Reshaping an antibody interface on a FeoA domain

The target was a FeoA domain protein from Planctomycetota: MSANPVPLDTLKPEDHGVIVDMSGDPCHLKRLQEIGLQVGCNVRMVCPGKPCMICVEGRRLSLRLDEQAEIFVATDDASHC

The starting binder was an antibody Fv: VH: QVQLQESGGDLVKPGGSLRLSCAASGFNISFLKMNWVRQAPGKGLEWLSSIRPYSGKTNYADSVKGRFTISRDNAKNSLYLQMNSLRAEDTAVYYCARIPSVVRLSESAYYWGQGTLVTVSS VL: QSALTQPPSASGSPGQSVTISCTGTSSDLGDGGFVSWYQQHPGKAPKLMIYEVSKRPSGVPDRFSGSKSGNTASLTVSGLQAEDEADYFCSSITRSNKWVFGGGTKLTVL

A model of the two together, with the target as the first chain:
Amino acid sequence: MSANPVPLDTLKPEDHGVIVDMSGDPCHLKRLQEIGLQVGCNVRMVCPGKPCMICVEGRRLSLRLDEQAEIFVATDDASHC
Amino acid sequence: QVQLQESGGDLVKPGGSLRLSCAASGFNISFLKMNWVRQAPGKGLEWLSSIRPYSGKTNYADSVKGRFTISRDNAKNSLYLQMNSLRAEDTAVYYCARIPSVVRLSESAYYWGQGTLVTVSS
Amino acid sequence: QSALTQPPSASGSPGQSVTISCTGTSSDLGDGGFVSWYQQHPGKAPKLMIYEVSKRPSGVPDRFSGSKSGNTASLTVSGLQAEDEADYFCSSITRSNKWVFGGGTKLTVL
């Protein structure tokens, strides 16, 4: 695992990470997990914002994190690029 | 051997304070949401508090919010409950536990300690 | 008062089946799908028997099963054995992101 996990919405475009925790509204989290957004997934930030767009397992998803979910990711230590 | 072991239960007077500890062995709590649950003598279970991994976000039942504080020490693999302004109604066996949550992890093992008795009485 | 309602008792003879109900509001049970069931023998810690409505942890016999319809969850214990005599509690997460338990059901094996 890389450095301390960070909130998903702090990633810059093209940053990568693995989801390590999620919290928020139970019904919303259930729906996200049903469509495959769960702990252990690889994610890439496509377009930060409210909502943000991410790529998860080859699929693009639009997420409104500050209202319904908080997602933490463990990033690769690629910041030296 | 996977184990959760609570300690620190005691007899205290109303208005007093007590700190409970829970030592985990055989697994690592650092990436898990951990909980405190209590059971008054002859009564059912009452969830009290949880603490998330990473964010450290805490949550409390209304019955204890403002009086109880959950914390963890990942280096000691331990969970704590600081209990202040104790009342007779807080008399119970206190359990630390990993209980099912909304967030699905790859492992599904769930654990409870054997409990520690807190008695609040004049 | 418990947020989840269970019958205070249930009974059955060895080999029979018993179903224990757990009823709550839509915010406590209907929307979440995160019902758990715990078994507790006298003087012991609770043991998880069912999670996520119908899933069994490793080591729990398949004669324990769970289901949910609307705002009612059910635990069914088939092939009753003497060791099944215990208290059973349901649990769920509320929409306010807090956990609640039922008041418990004492299962007696006749």
């Amino acid at each position: 695992m890389s450095a301390n996990p960070v909130p998903l919405d702090t990633l810059k475009p093209e940053d990568h990470g693995v989801i390590v925790d999620m919290s928020g509204d139970p019904c919303h989290l259930k729906r996200l997990q049903e469509i495959g957004l769960q702990v252990g997934c690889n994610v890439r930030m496509v377009c930060p914002g409210k909502p943000c767009m991410i790529c998860v397992e080859g699929r693009r998803l639009s997420l409104r994190l500050d209202e319904q979910a908080e997602i933490f990711v463990a990033t690769d230590d690629a910041s030296h690029c | 051997q996977v184990q959760l072991q609570e300690s620190g239960g005691d007899l205290v007077k109303p208005g007093g304070s007590l700190r409970l500890s829970c030592a985990a062995s055989g697994f690592n709590i650092s990436f898990l949401k951990m909980n405190w649950v209590r059971q008054a003598p002859g009564k059912g279970l009452e969830w009290l508090s949880s603490i998330r991994p990473y964010s450290g976000k805490t949550n409390y039942a209304d019955s204890v919010k403002g009086r109880f504080t959950i914390s963890r020490d990942n280096a000691k693999n331990s969970l704590y409950l600081q209990m202040n302004s104790l009342r007779a109604e807080d008399t119970a066996v206190y359990y630390c536990a990993r209980i099912p949550s909304v967030v699905r992890l790859s492992e599904s093992a769930y654990y409870w300690g054997q409990g520690t008795l807190v008695t609040v009485s004049s | 008062q418990s947020a989840l309602t269970q019958p205070p008792s249930a009974s059955g003879s060895p080999g029979q089946s018993v179903t224990i109900s757990c009823t709550g509001t839509s915010s406590d049970l209907g929307d979440g799908g995160f019902v758990s069931w715990y078994q507790q023998h006298p003087g012991k810690a609770p043991k998880l028997m069912i999670y996520e409505v119908s899933k069994r942890p490793s080591g729990v016999p398949d004669r324990f099963s769970g289901s949910k319809s609307g705002n009612t969850a059910s635990l069914t214990v088939s092939g009753l054995q003497a060791e099944d005599e215990a208290d059973y509690f349901c649990s769920s997460i509320t929409r306010s992101n807090k956990w609640v338990f039922g008041g418990g059901t004492k299962l007696t094996v006749l």

In the starting model, CDR-H2 lay against target strand residues V20 to S23, E70 and F72. CDR-H3 and the VL loops met the helix carrying P26, L29, K30 and Q33. Binder residues are labelled VH or VL and numbered sequentially along each chain; unlabelled residues belong to the target. All structures and binding effects here were computed, and only experiments could confirm them. Each design was compared with the best so far, the baseline.

The first design carried VH I29F + VH I99P + VH A109S + VL D31G. Only VL D31 had touched the target, grazing C27 and K30. Introducing these mutations sharply lowered predicted affinity. No reliable pose emerged. So little contact was at stake that altered loop shape seemed a likelier cause, since proline restricts a backbone and glycine loosens it.

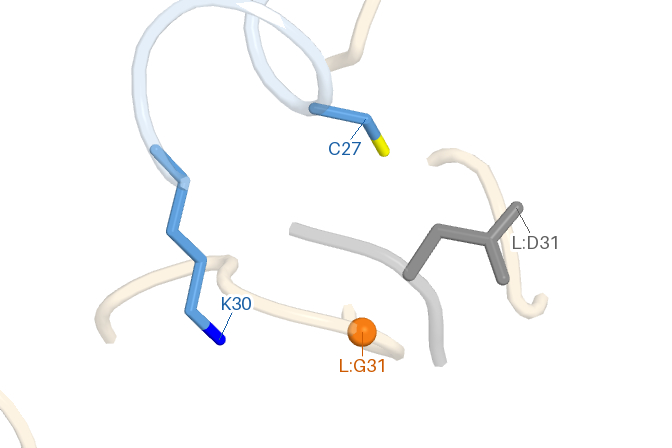
VL D31G overlaid on the baseline pose near C27 and K30, with the old side chain gray, the new one orange and target residues blue. Each close-up shows one of several predicted models, with close polar atoms joined by dashes; a bond that most other predictions lack is treated as absent in the text.

Next came VH N28T + VH F31Y + VL F34Y + VL W99Y. Of these, only VL F34 had a steady contact, against K30. What the set did was boost predicted binding, and it became the baseline. VL Y34 merely brushed P26, K30 and Q33, the other three stayed clear, and VL I93 lost its packing on P26. These contacts did not explain the gain.

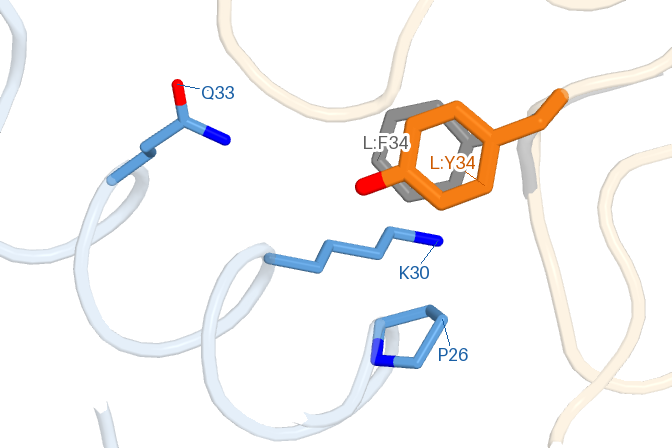
VL F34Y beside P26, K30 and Q33.

VH P53V + VH Y54T + VH L105M + VL G33S replaced residues touching, respectively, D21, the P5/V20/D21 patch, V39 and, faintly, K30. The modelled consequence was far worse binding. The complex could not be placed with confidence. Threonine probably covered less of the patch than a tyrosine ring, though any of the four mutations could have contributed.

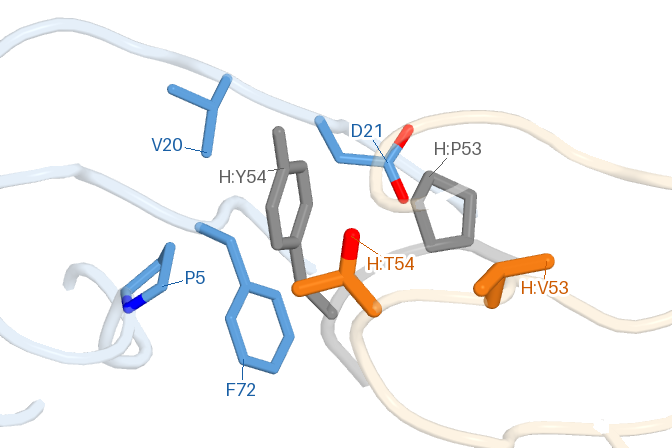
VH Y54T + VH P53V overlaid on the baseline pose near P5, V20, D21 and F72.

In VH V102Y + VL Y34L, the valine had packed on P26 and L29 while its backbone hydrogen-bonded to Q33; the tyrosine had skimmed the same helix. With this pair, engagement was expected to be severely impaired. The pose became uncertain, perhaps because a large ring could not fit where the compact valine had sat.

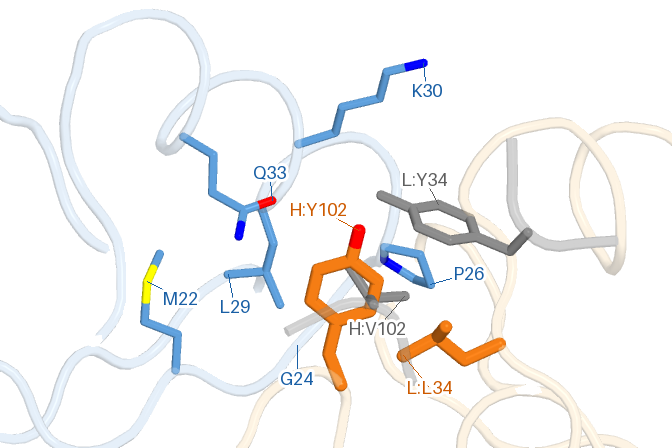
VH V102Y + VL Y34L near P26, L29, K30 and Q33.

VH R104H + VL D31G changed an arginine whose backbone bonded to Q33 and an aspartate that grazed C27. Introducing them greatly reduced predicted affinity. No dependable pose remained. Histidine could in principle make the same backbone bond, so the contacts offered no clear cause.

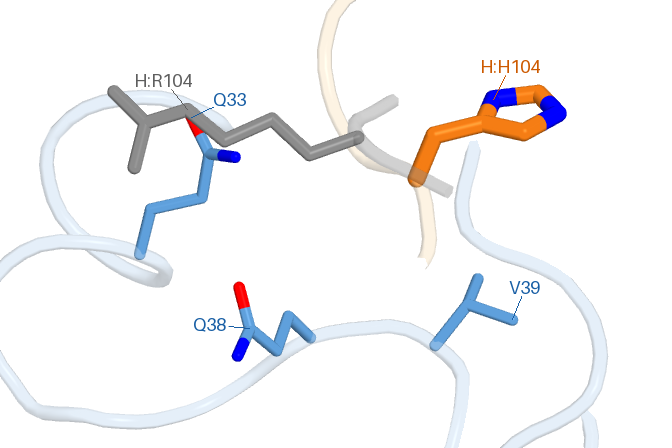
VH R104H near Q33, Q38 and V39.

VH R52L + VH S55D + VH V102T + VL T94R spanned the site. VH R52 had formed a salt bridge with D21, bonded to the M22 backbone and packed on S23. VH S55 had touched F72, VH V102 the helix, and VL T94 just the edge of P26. Their effect was a steep fall in computed binding. The binding mode was unresolved. Plausibly, leucine forfeited the polar bonds, aspartate added charge near an acidic surface, and threonine put a hydroxyl against nonpolar residues.

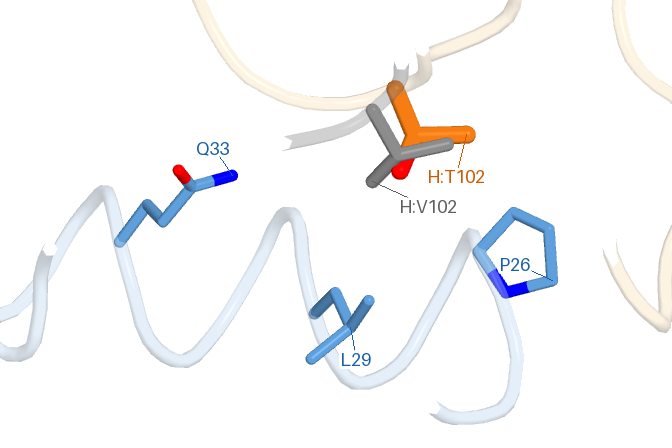
VH V102T overlaid on the baseline pose near P26, L29 and Q33.

VH K33G + VH R52K + VL G33D + VL Y34F altered a lysine with no steady contact, the arginine paired with D21, and two residues lightly touching K30. Modelled binding worsened greatly. Yet VH K52 kept the arginine's contacts, VL D33 formed a salt bridge with K30, and VL F34 packed on P26 and K30. VH Y54 lost its packing on D21, but that hardly explained so large a drop. An added salt bridge was no guarantee of a better design.

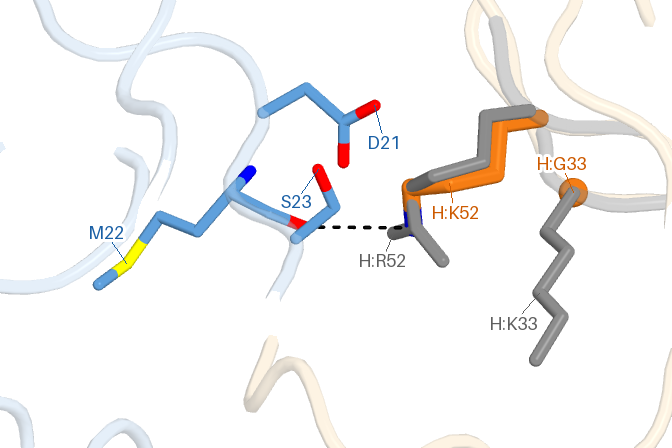
VH R52K + VH K33G near D21, M22 and S23.

VH V103I + VL N97Q lengthened a valine resting on M22 and an asparagine that bonded to the G24 backbone and packed on P26. With both, engagement was expected to be impaired. The old contacts survived, VH I103 reached V39, and VL Q97 packed on G24. VL Y34 also engaged P26, and VL R95 paired with D25. The richer interface left the decline unexplained.

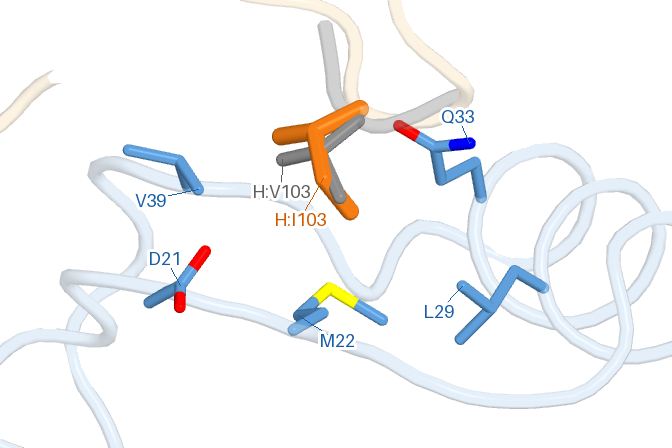
VH V103I near M22, L29, Q33 and V39.

VH Y54W + VH V103Y + VH R104Q + VH L105I changed the ring on the P5 patch and the CDR-H3 residues meeting M22, Q33 and V39. Introducing them lowered predicted affinity drastically. No convincing pose was found. Two enlarged side chains may have crowded the interface.

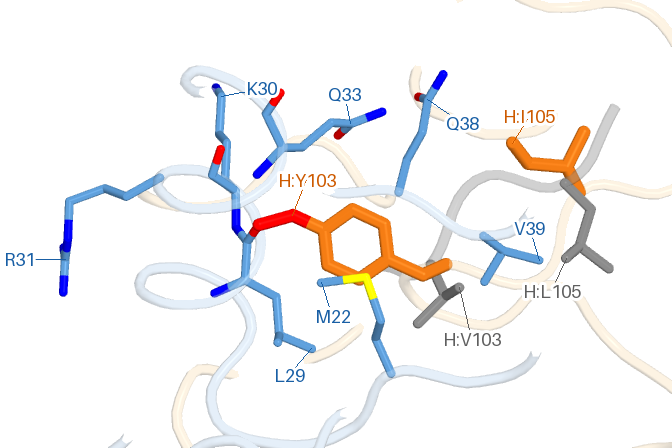
VH V103Y + VH L105I near M22, L29, Q33 and V39.

VH K57F + VH V102P + VH R104P + VL R95Q replaced both residues whose backbones bonded to Q33, plus light contacts from VH K57 to S23 and E70 and from VL R95 to D25 and P26. What this did was cut computed binding severely. The pose was indeterminate. Proline lacks an amide hydrogen and constrains the chain, so two of them could have spoiled the fit to Q33.

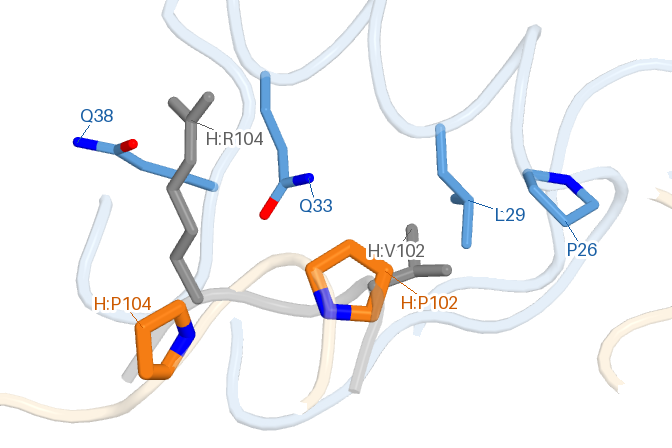
VH V102P + VH R104P overlaid on the baseline pose near P26, L29 and Q33.

VH Y54H + VH S55R + VH V103I + VH L105V changed residues packed on the P5 patch, F72, M22 and V39, respectively. The predicted consequence was much weaker binding. No trustworthy complex emerged. The smaller histidine and valine may have left gaps, though neither was tested alone.

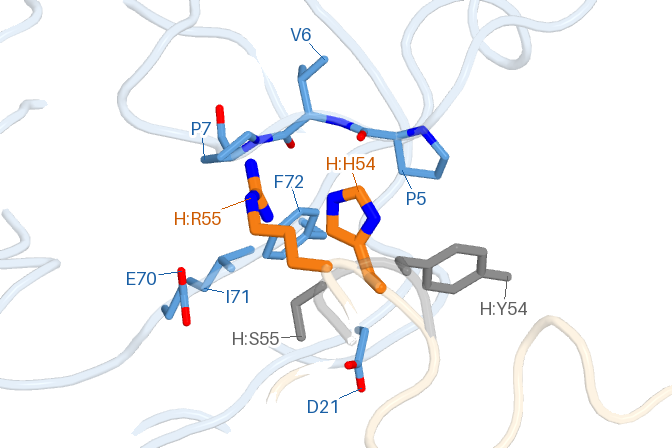
VH Y54H + VH S55R overlaid on the baseline pose near P5, D21, E70 and F72.

VH K33E + VH R104K reversed the charge of a residue without steady contacts and exchanged the basic residue whose backbone held Q33. With this pair, engagement was expected to be enhanced, and it became the baseline. VH K104 kept the backbone bond and VH E33 only brushed S23, but the pose shifted. VH R52 let go of D21 and M22, and VH P53 left D21. VH Y31 now covered P5, V20, D21 and F72, while VH Y54 lay against P7, D9, E70 and F72. The gain probably came from this reseating, which could not be assigned to either mutation.

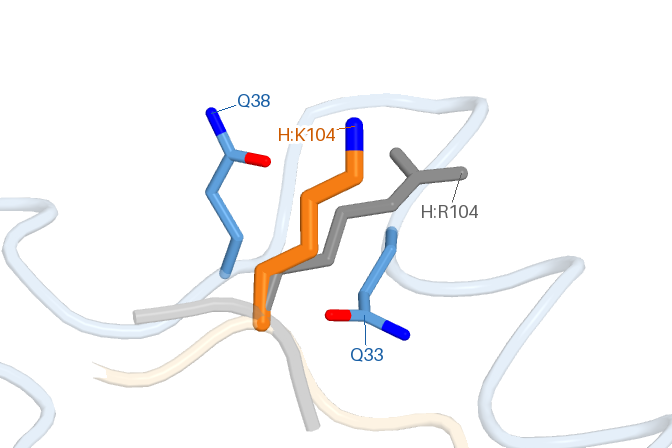
VH R104K near Q33 and Q38.

VH Y31K + VH Y54N replaced both of those tyrosines, including the hydrogen bonds from VH Y54 to D9 and, through its backbone, to E70. Introducing the pair sharply reduced predicted affinity. The model no longer settled on a pose, probably because much of the packing around F72 was gone.

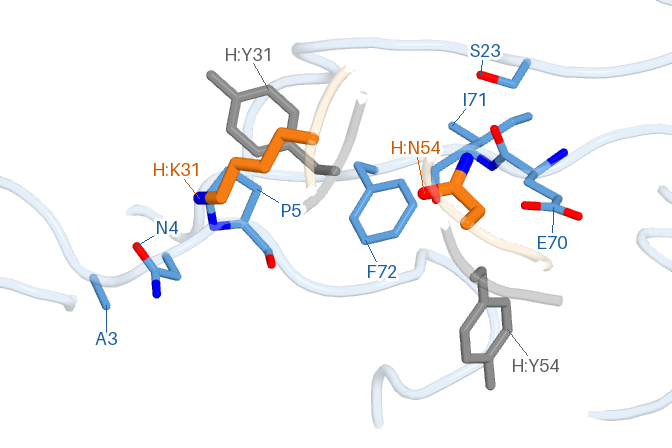
VH Y54N + VH Y31K overlaid on the baseline pose near P5, E70 and F72.

In VH S30I + VH P53S + VH Y54D + VH L105I, the serine had grazed F72, the proline had packed on it, the tyrosine had lain between D9 and E70, and the leucine had met V39. The effect was a large loss of computed binding. Placement was unreliable. An aspartate between two target carboxylates would likely be repelled.

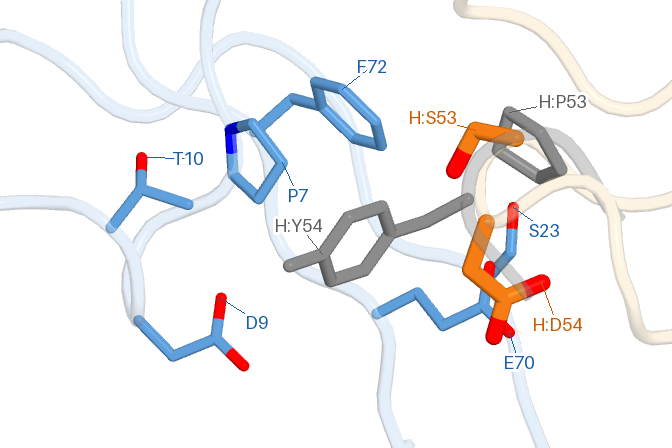
VH Y54D + VH P53S overlaid on the baseline pose near D9, E70 and F72.

VH T28N + VH Y31F + VH E33K + VH K104R restored the starting VH, changing residues that grazed N4, covered the P5 patch, brushed S23 and bonded to Q33. Modelled binding became far worse. No pose was well supported, suggesting that the two retained VL mutations could not sustain the gains alone.

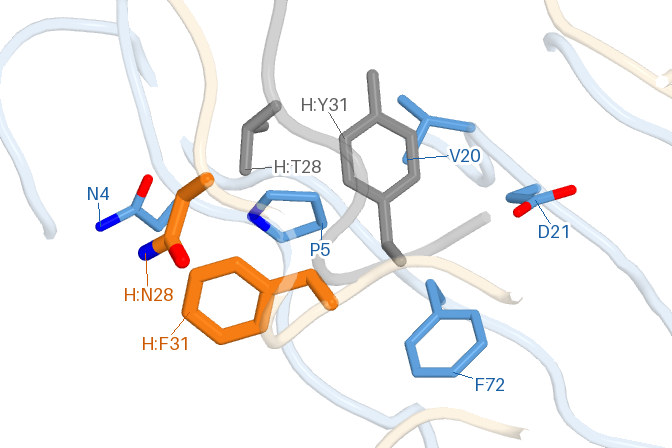
VH Y31F + VH T28N near N4, P5, V20, D21 and F72.

VH S30R + VH E33G + VH P53I + VL N97W changed light contacts with F72 and S23 and firmer packing on F72 and P26. With these mutations, engagement was expected to be badly impaired. The arrangement was left in doubt. Three bulkier side chains may have been too much for the closely fitted surface.

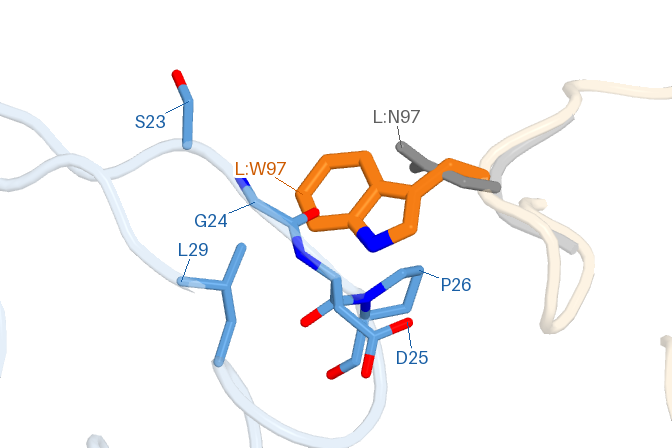
VL N97W overlaid on the baseline pose near G24, D25 and P26.

VH Y54R + VL G30L replaced the tyrosine hydrogen-bonded to D9 and a glycine with no steady contact. Introducing them raised predicted affinity, making a new baseline. VH R54 formed a salt bridge with D9 while retaining packing on P7, E70 and F72 and the backbone bond to E70. VL L30 packed on P26. Elsewhere, VH R52 bonded to the G24 backbone, VH P53 met S23, and VL Y34 packed on K30 as VH V102 left it. Arginine plausibly combined tyrosine's reach with a complementary charge, and leucine added nonpolar cover, but their shares could not be separated.

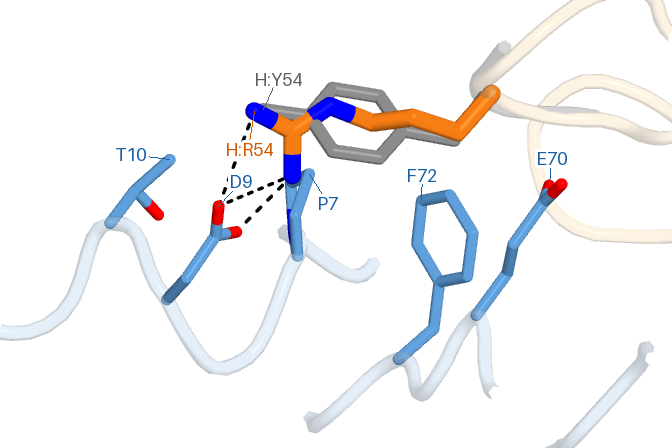
VH Y54R near P7, D9, E70 and F72.

VH S108G + VL G33D changed two residues without steady target contacts. What they did was leave predicted binding about as it was, so the baseline stood. Neither new residue engaged the target, and a salt bridge gained between VL D31 and K30 brought no evident benefit.

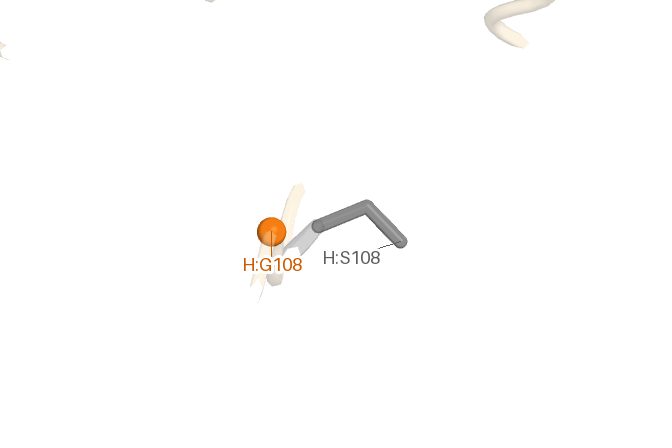
VH S108G, with no target residue close enough to show.

The best design overall carried VH N28T + VH F31Y + VH K33E + VH Y54R + VH R104K + VL G30L + VL F34Y + VL W99Y. Its predicted binding was far better than the start's, and its interface was modelled with confidence.

Its sequence was: VH: QVQLQESGGDLVKPGGSLRLSCAASGFTISYLEMNWVRQAPGKGLEWLSSIRPRSGKTNYADSVKGRFTISRDNAKNSLYLQMNSLRAEDTAVYYCARIPSVVKLSESAYYWGQGTLVTVSS VL: QSALTQPPSASGSPGQSVTISCTGTSSDLLDGGYVSWYQQHPGKAPKLMIYEVSKRPSGVPDRFSGSKSGNTASLTVSGLQAEDEADYFCSSITRSNKYVFGGGTKLTVL

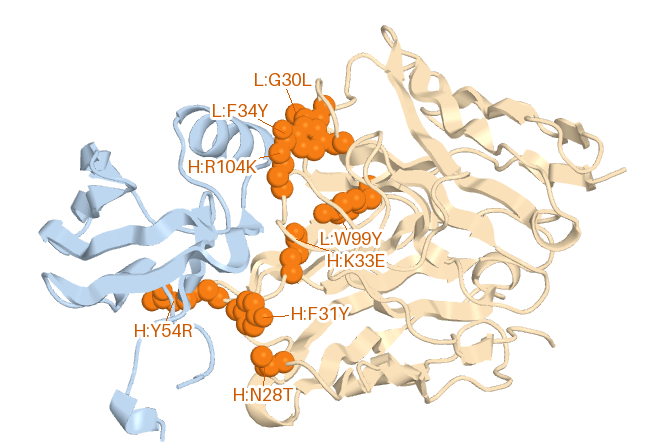
The whole final complex, with the target pale blue, the binder pale orange and side chains that differ from the start as orange spheres.

The predictions favored basic side chains facing the target's acidic residues: VH R54 at D9, VH R52 at E70, VH K57 at E67 and VH R98 at D21. Between them, they favored an aromatic ring at VH 31 over P5, V20 and F72, with VH P53 also against F72. The helix and its surroundings suited modest aliphatic residues, with VH V102 on P26 and L29, VH V103 on M22, VH L105 on V39, and VL L30 and VL I93 on P26. The backbones of VH 102 and VH 104 held Q33, and VL Y34 covered K30.

The predictions disfavored designs with rings or prolines at the CDR-H3 tip, short or acidic residues at VH 54, or larger side chains at VL 97. Because mutations always came in groups, these cautions applied to combinations more firmly than to any single residue, and extra contacts alone did not ensure better predicted binding.